The starting design was a 74-residue minibinder that laid its second and third helices against an NlpC/P60 domain-containing protein from Arcobacteraceae.

Target sequence: MISRFIGIPFVSKGRTFRGCDCYGLVKLYYKEVLNIEIPETVITAEQPRRTFANYLNEISKNWTSTVPSKNAVVAMAVNAEHPTLITHFAVMIDDKRFIDTRENMSSYLTSINDEKIKNQIKGFYKWQH

Starting binder: FKEVLEELLKTAENAKTPDEAIDKGLQFIHVAIEEHFKTGAYTQADLSKLVEIAIAGADDAEILIAKLREFLGQ

In silico complex, binder last:
Amino acid sequence: MISRFIGIPFVSKGRTFRGCDCYGLVKLYYKEVLNIEIPETVITAEQPRRTFANYLNEISKNWTSTVPSKNAVVAMAVNAEHPTLITHFAVMIDDKRFIDTRENMSSYLTSINDEKIKNQIKGFYKWQH
Amino acid sequence: FKEVLEELLKTAENAKTPDEAIDKGLQFIHVAIEEHFKTGAYTQADLSKLVEIAIAGADDAEILIAKLREFLGQ
């Protein structure tokens, strides 16, 4: 089951197992694992403020803050020009590990304790509906 | 906790560029929503107002700061 989400090529605005971006990976996981259609919105590296505003809108309406746990969305700050803006998302598969994807990579499994990534993690959110 | 929000607003008001002011103002909104998750500090109407401020003010530092000042003074 989880192996379906590993090795997916990164495609900007992609929403399929043949190619997805960070939000596309979260949408695929939620649809396939949880049978939940999370709302489509603009999540893009090119528009960090628009992405952040859309993130704020989502967490105020559809999500609640949680601890690292299975199915939680990982919220990350990854833009050095905007270090306080949340613009990147991934999804937990258990209490320690999440699936992630980055430009020029295929999707991969990593840990919340990975030294390269842990300082980018700013919060965890659970779908509240 | 209100002191943290007051300091963020002051930082945004004193920012040297409009871009820095906007990012600090958006940070204010994120911090306020996170506090609500911890303590229930705000109503759903307050959260909706904060999101509206983030959307409307993301490209205009003066509008963003003015709206945040109004929010905090309530």

Helix 2 made most of the contacts. At one end, its Asp19 and Asp23 formed salt bridges with target Arg49. In the middle, its Leu26, Ile29, His30 and Ile33 covered a largely hydrophobic stretch of target helix formed by Phe52, Tyr55, Leu56 and Ile59. At the other end, its Glu34 and Phe37 reached the target's strands. All structures and effects described here are computational predictions, with no experimental test behind them.

## Round 1: Ser48Asp

Binder Ser48, on helix 3, had no stable contact with the target. With aspartate in its place, predicted affinity rose, and the variant became the current lead. Asp48 formed a salt bridge with target Lys61, which apparently outweighed the loss of a hydrogen bond between binder Glu34 and target Tyr125.

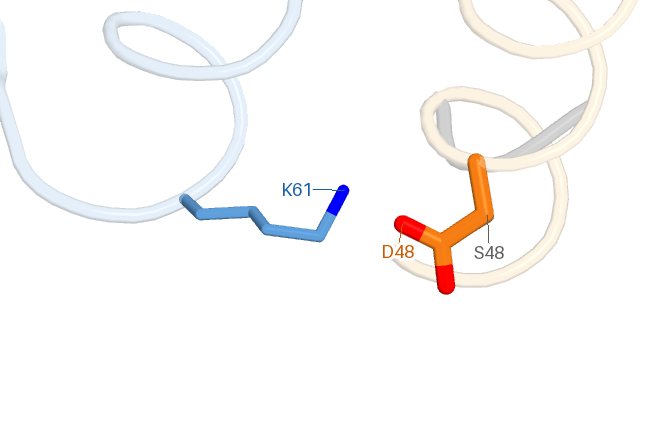
Ser48Asp beside target Lys61, with the old side chain gray, the new one orange and the target blue. Dashes in these pictures mark polar contacts in a single prediction; a bond that most other predictions lack is treated as absent in the text.

## Round 2: Asp23Lys

This mutation reversed the charge of binder Asp23, which paired with target Arg49, hydrogen-bonded to His82 and touched Leu85. Predicted affinity was essentially unchanged, and the lead stayed. Lysine lost the salt bridge but still touched all three residues and bonded to His82, suggesting that this charge pair was dispensable.

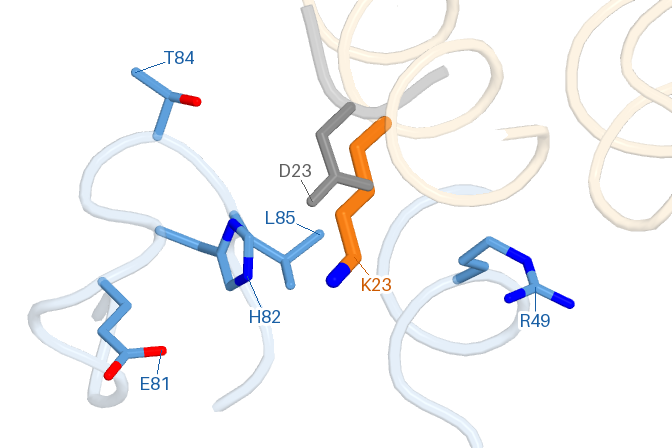
Asp23Lys with target Arg49, His82 and Leu85.

## Round 3: His30Phe

Binder His30 nestled among target Phe52, Tyr55, Leu56 and Ile86, hydrogen-bonding to Tyr55. Predicted affinity fell with phenylalanine. The new ring kept the same neighbors but had no nitrogen to make that bond, so the site seemed to reward a polar ring despite its greasy surroundings.

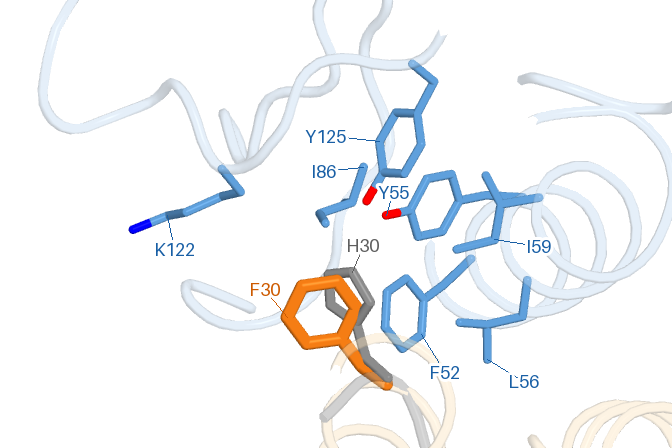
His30Phe among target Phe52, Tyr55, Leu56 and Ile86.

## Round 4: Asp23Ser and Val51His

Binder Asp23, beside target Arg49 and His82, changed along with binder Val51, which rested on target Leu56 and Asn57. The modelled interface deteriorated sharply, leaving no reliable placement for the binder. Histidine may have crowded the target helix, or serine may have been too short to keep its neighbors, but the two effects could not be separated.

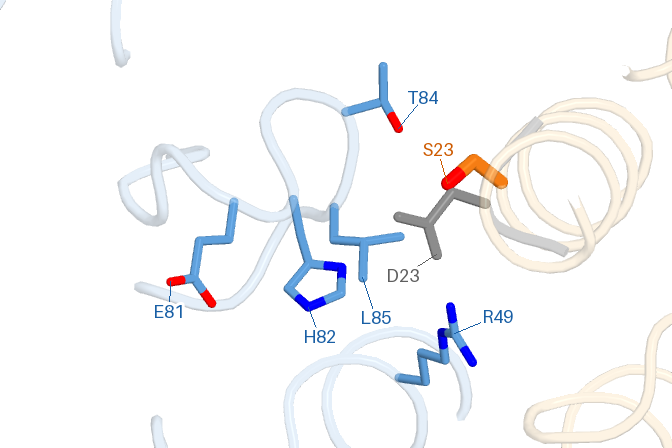
Asp23Ser with target Arg49, His82 and Leu85.

## Round 5: Phe37His

Binder Phe37 lay against target Ile59, Thr64, Ser65 and Tyr125. Histidine increased predicted affinity and was carried forward. It kept those contacts while adding hydrogen bonds to the target backbone at Ile59, Trp63 and Ser65, and to the Ser65 side chain. Binder His30 and Glu34 also gained bonds to target Tyr125. Histidine probably filled much the same space while satisfying polar groups that phenylalanine could only cover.

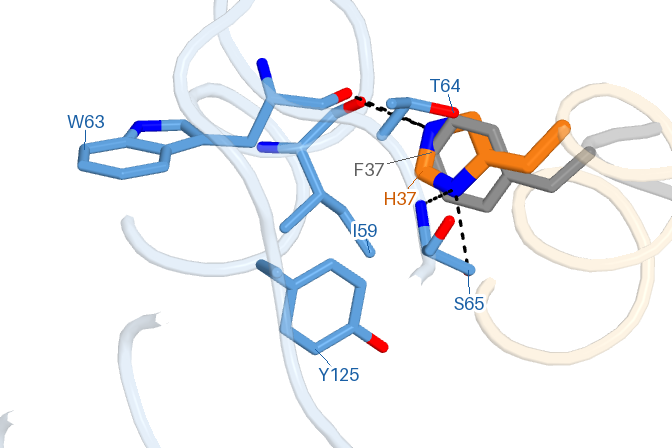
Phe37His with target Ile59, Trp63, Thr64, Ser65 and Tyr125.

## Round 6: Ile29Leu and Ile33Ala

Both binder isoleucines touched target Leu56, and Ile33 also reached target Ile59 and Ser60. The predicted effect was strongly negative, and no dependable binding arrangement emerged. Alanine plausibly left a gap in the hydrophobic center, though leucine's different branching could also have contributed.

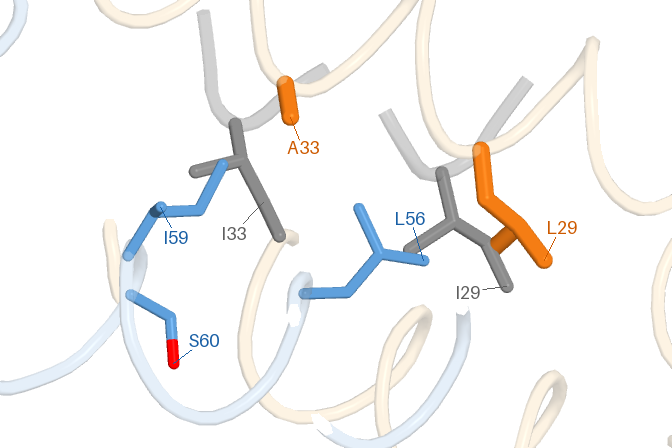
Ile29Leu and Ile33Ala facing target Leu56, Ile59 and Ser60.

## Round 7: His37Arg

Binder His37 held its hydrogen-bond network around target Ile59, Trp63 and Ser65. With arginine there, predicted affinity fell steeply. Arginine bonded to the target backbone at Ile59 and Ser60 but gave up the strand contacts, probably because its long side chain could not fit where the compact ring had.

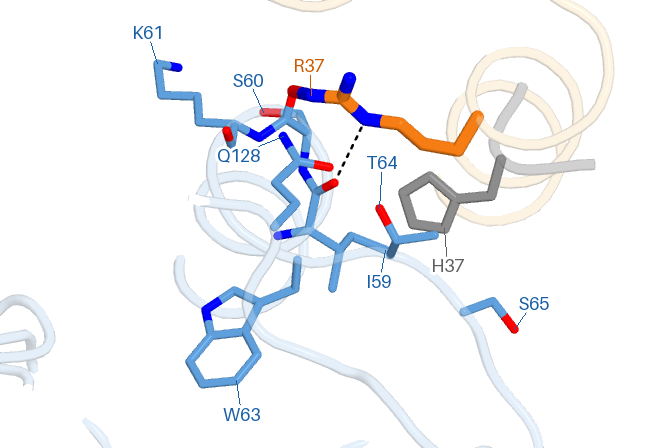
His37Arg near target Ile59, Ser60, Trp63 and Ser65.

## Round 8: Ile55Glu and Ala58Val

On binder helix 3, Ile55 only grazed target Ala53, and Ala58 hardly reached target Arg49. The modelled interface improved, and both mutations joined the current lead. Val58 now pressed against Arg49, as did binder Asp19, while Glu55 lightly brushed target Arg50 and Ala53. Valine's extra bulk or glutamate's charge near two arginines could explain the gain, but neither was tested alone.

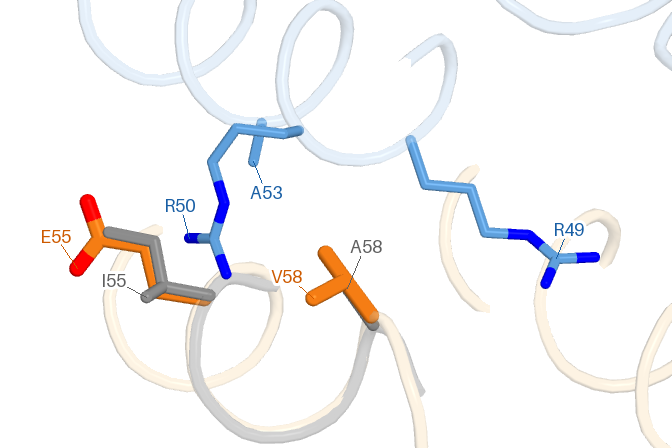
Ile55Glu and Ala58Val opposite target Arg49, Arg50 and Ala53.

## Round 9: Ile33Arg and Ala54Leu

Binder Ile33 sat on target Leu56, Ile59 and Ser60, while binder Ala54 skimmed target Ala53 and Leu56. Predicted affinity decreased greatly, and the binder could not be placed with confidence. Burying a charge at position 33 or forcing extra bulk into position 54 could each have disrupted the fit.

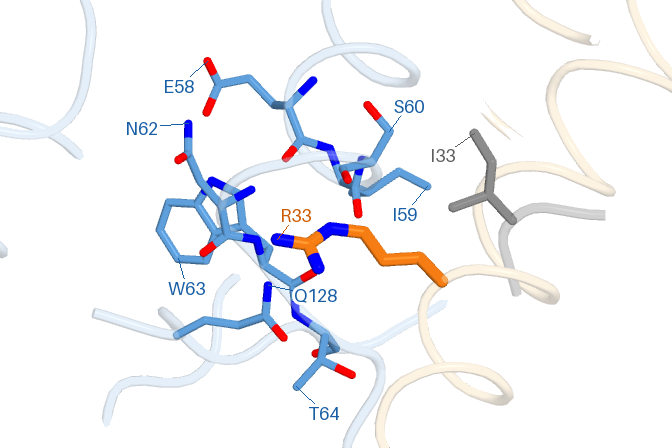
Ile33Arg, overlaid on the earlier design's pose, near target Ile59, Ser60 and Trp63.

## Round 10: Gln27Arg and Glu34Pro

Binder Gln27 made slight contact with target Thr84, and binder Glu34 hydrogen-bonded to target Tyr125. The pair had a large negative predicted effect. Arg27 found no lasting partner, Pro34 lost the bond, and binder His37 lost part of its network. Proline, which lacks the backbone hydrogen that a helix relies on, was the likelier cause, though it was not isolated.

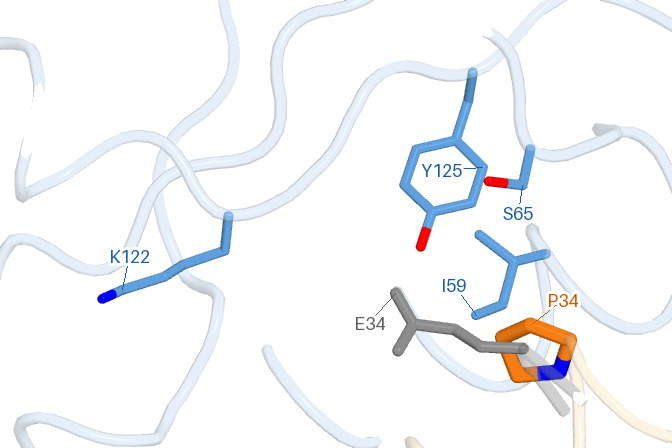
Glu34Pro with target Ile59, Ser65, Lys122 and Tyr125.

## Round 11: Glu34Gln

Binder Glu34, a partner of target Tyr125, was exchanged for its neutral counterpart. Predicted affinity held steady, and the lead kept glutamate. Glutamine made the same hydrogen bond, so the negative charge appeared unnecessary.

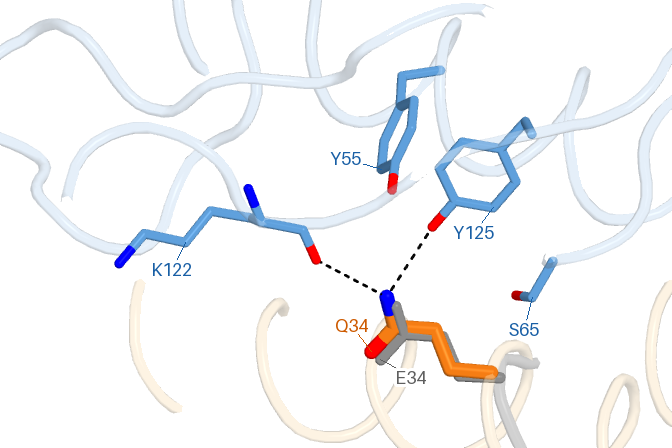
Glu34Gln with target Tyr55, Ser65, Lys122 and Tyr125.

## Round 12: His37Phe

Binder His37, bonded to target Ile59, Trp63 and Ser65, reverted to the original phenylalanine. Predicted affinity decreased. The ring's packing survived, but its hydrogen bonds vanished, as did those from binder His30 and Glu34 to target Tyr125. This mirrored round 5 and again pointed to histidine's nitrogens.

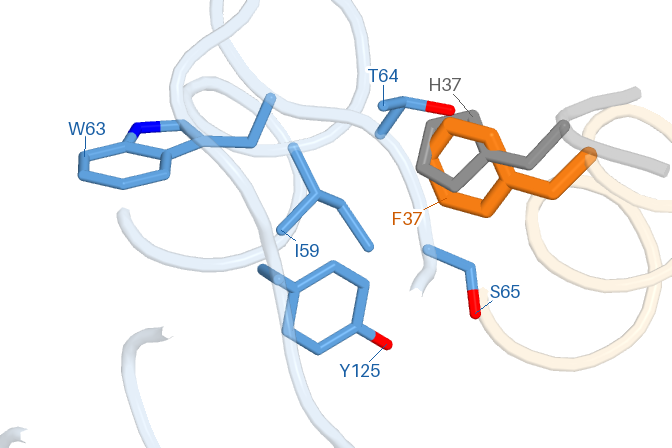
His37Phe with target Ile59, Trp63, Thr64, Ser65 and Tyr125.

## Round 13: Ile33Phe and Glu55Asp

Binder Ile33 covered target Leu56, Ile59 and Ser60, while binder Glu55 sat loosely by target Arg50 and Ala53. The modelled interface deteriorated badly. Phe33 kept the same neighbors and Asp55 even gained a salt bridge to Arg50, but binder His30 lost its hold on target Tyr55. The larger ring may have wedged the helices apart, although the paired change left the cause uncertain.

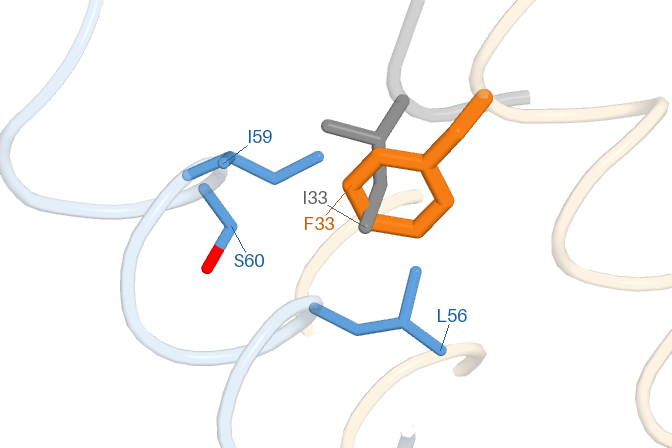
Ile33Phe against target Leu56, Ile59 and Ser60.

## Round 14: Leu26Met and Ile33Pro

Binder Leu26 leaned on target Arg49 and Phe52, two turns from where binder Ile33 met target Leu56, Ile59 and Ser60. Predicted affinity fell sharply, with no trustworthy complex to inspect. Proline may well have distorted helix 2, and methionine's share remained unknown.

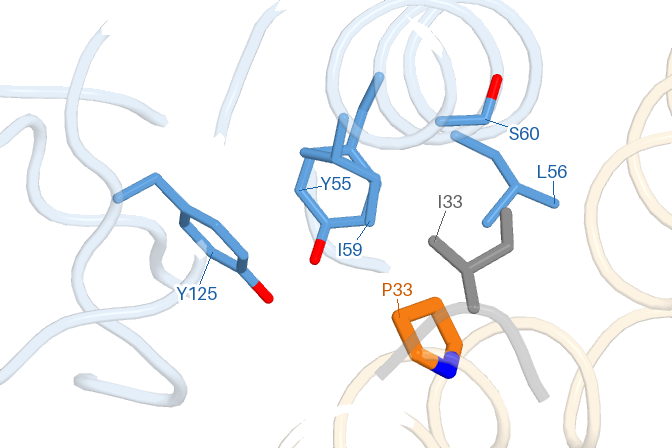
Ile33Pro near target Tyr55, Leu56, Ile59 and Ser60.

## Round 15: Ile22Arg

Binder Ile22 rested against target Arg49. Arginine left predicted affinity about level and was not adopted. It still touched Arg49, but brought two positive charges together, and binder Asp19 lost its packing and backbone hydrogen bond there. The contacts did not explain why this was tolerated.

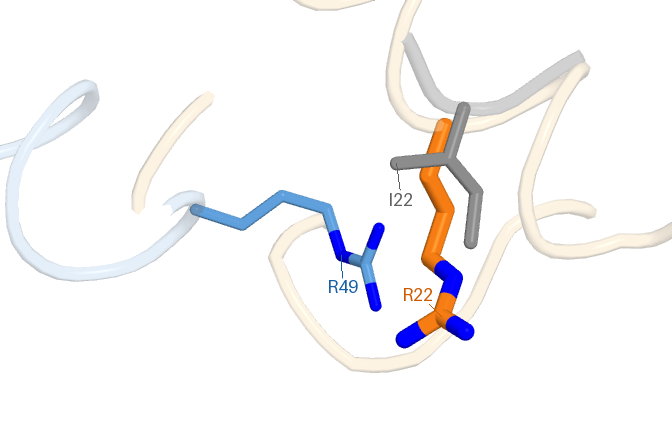
Ile22Arg beside target Arg49.

## Round 16: Asp48Phe

Binder Asp48 formed the salt bridge to target Lys61. Replacing it had a negative predicted effect. Phenylalanine lay against the lysine but could not pair with its charge, which suggested, as round 1 had, that this site favored an acid.

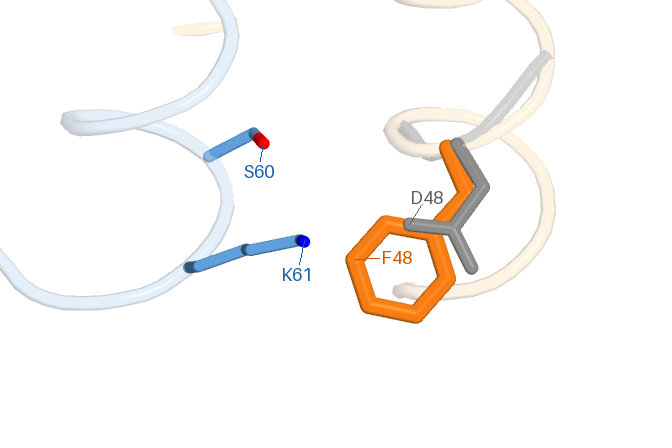
Asp48Phe beside target Lys61.

## Round 17: Ile33Met and Ala54Gln

Longer, flexible side chains replaced binder Ile33, on target Leu56, Ile59 and Ser60, and binder Ala54, just within reach of target Ala53 and Leu56. A large decrease in predicted affinity followed, and the binder's position became uncertain. Methionine may have fitted less snugly than isoleucine, or glutamine may have lacked room.

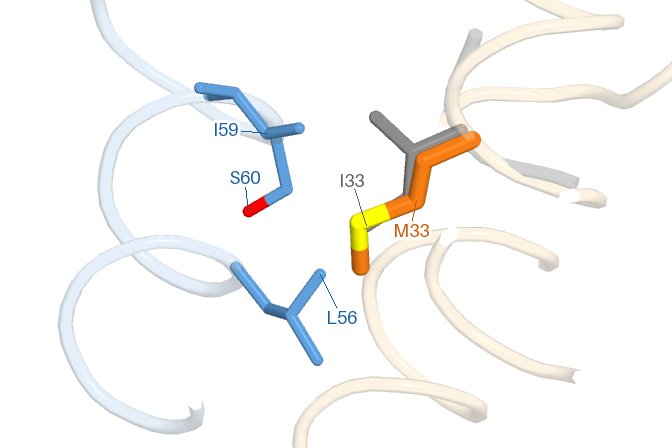
Ile33Met facing target Leu56, Ile59 and Ser60.

## The final design

The best design was the lead from round 8, carrying Phe37His, Ser48Asp, Ile55Glu and Ala58Val. Its predicted affinity was far above the starting design's, and its interface was modelled with confidence.

Final binder: FKEVLEELLKTAENAKTPDEAIDKGLQFIHVAIEEHHKTGAYTQADLDKLVEIAEAGVDDAEILIAKLREFLGQ

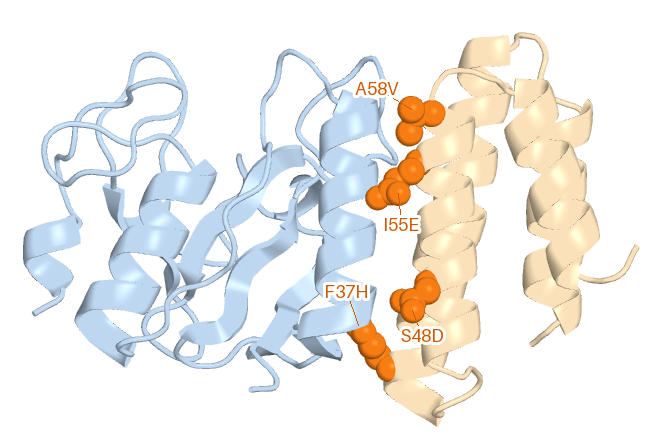
The final complex, with the target pale blue, the binder pale orange and the changed side chains as orange spheres.

## What this target wants

The predictions favored an unbroken binder helix 2, with aliphatic residues at 26, 29 and 33 covering target Phe52, Leu56 and Ile59. Isoleucine looked safest at 33: every variant that replaced it fared far worse, although each also carried a second mutation.

Binder positions 30 and 37 favored histidine, which could both pack and hydrogen-bond, reaching the target's tyrosines from 30 and its backbone from 37. At 34, glutamate and glutamine served about equally as partners for target Tyr125.

Toward the edges, the predictions favored aspartate at binder position 48, opposite target Lys61, and the Glu55 and Val58 pair near target Arg49 and Arg50. Binder positions 19, 22 and 23 also surrounded Arg49, and 22 and 23 each tolerated a positive charge. The predictions argued against phenylalanine at 30, 37 or 48 and arginine at 37. Less directly, the paired mutations warned against proline within helix 2 and larger side chains at 51 or 54.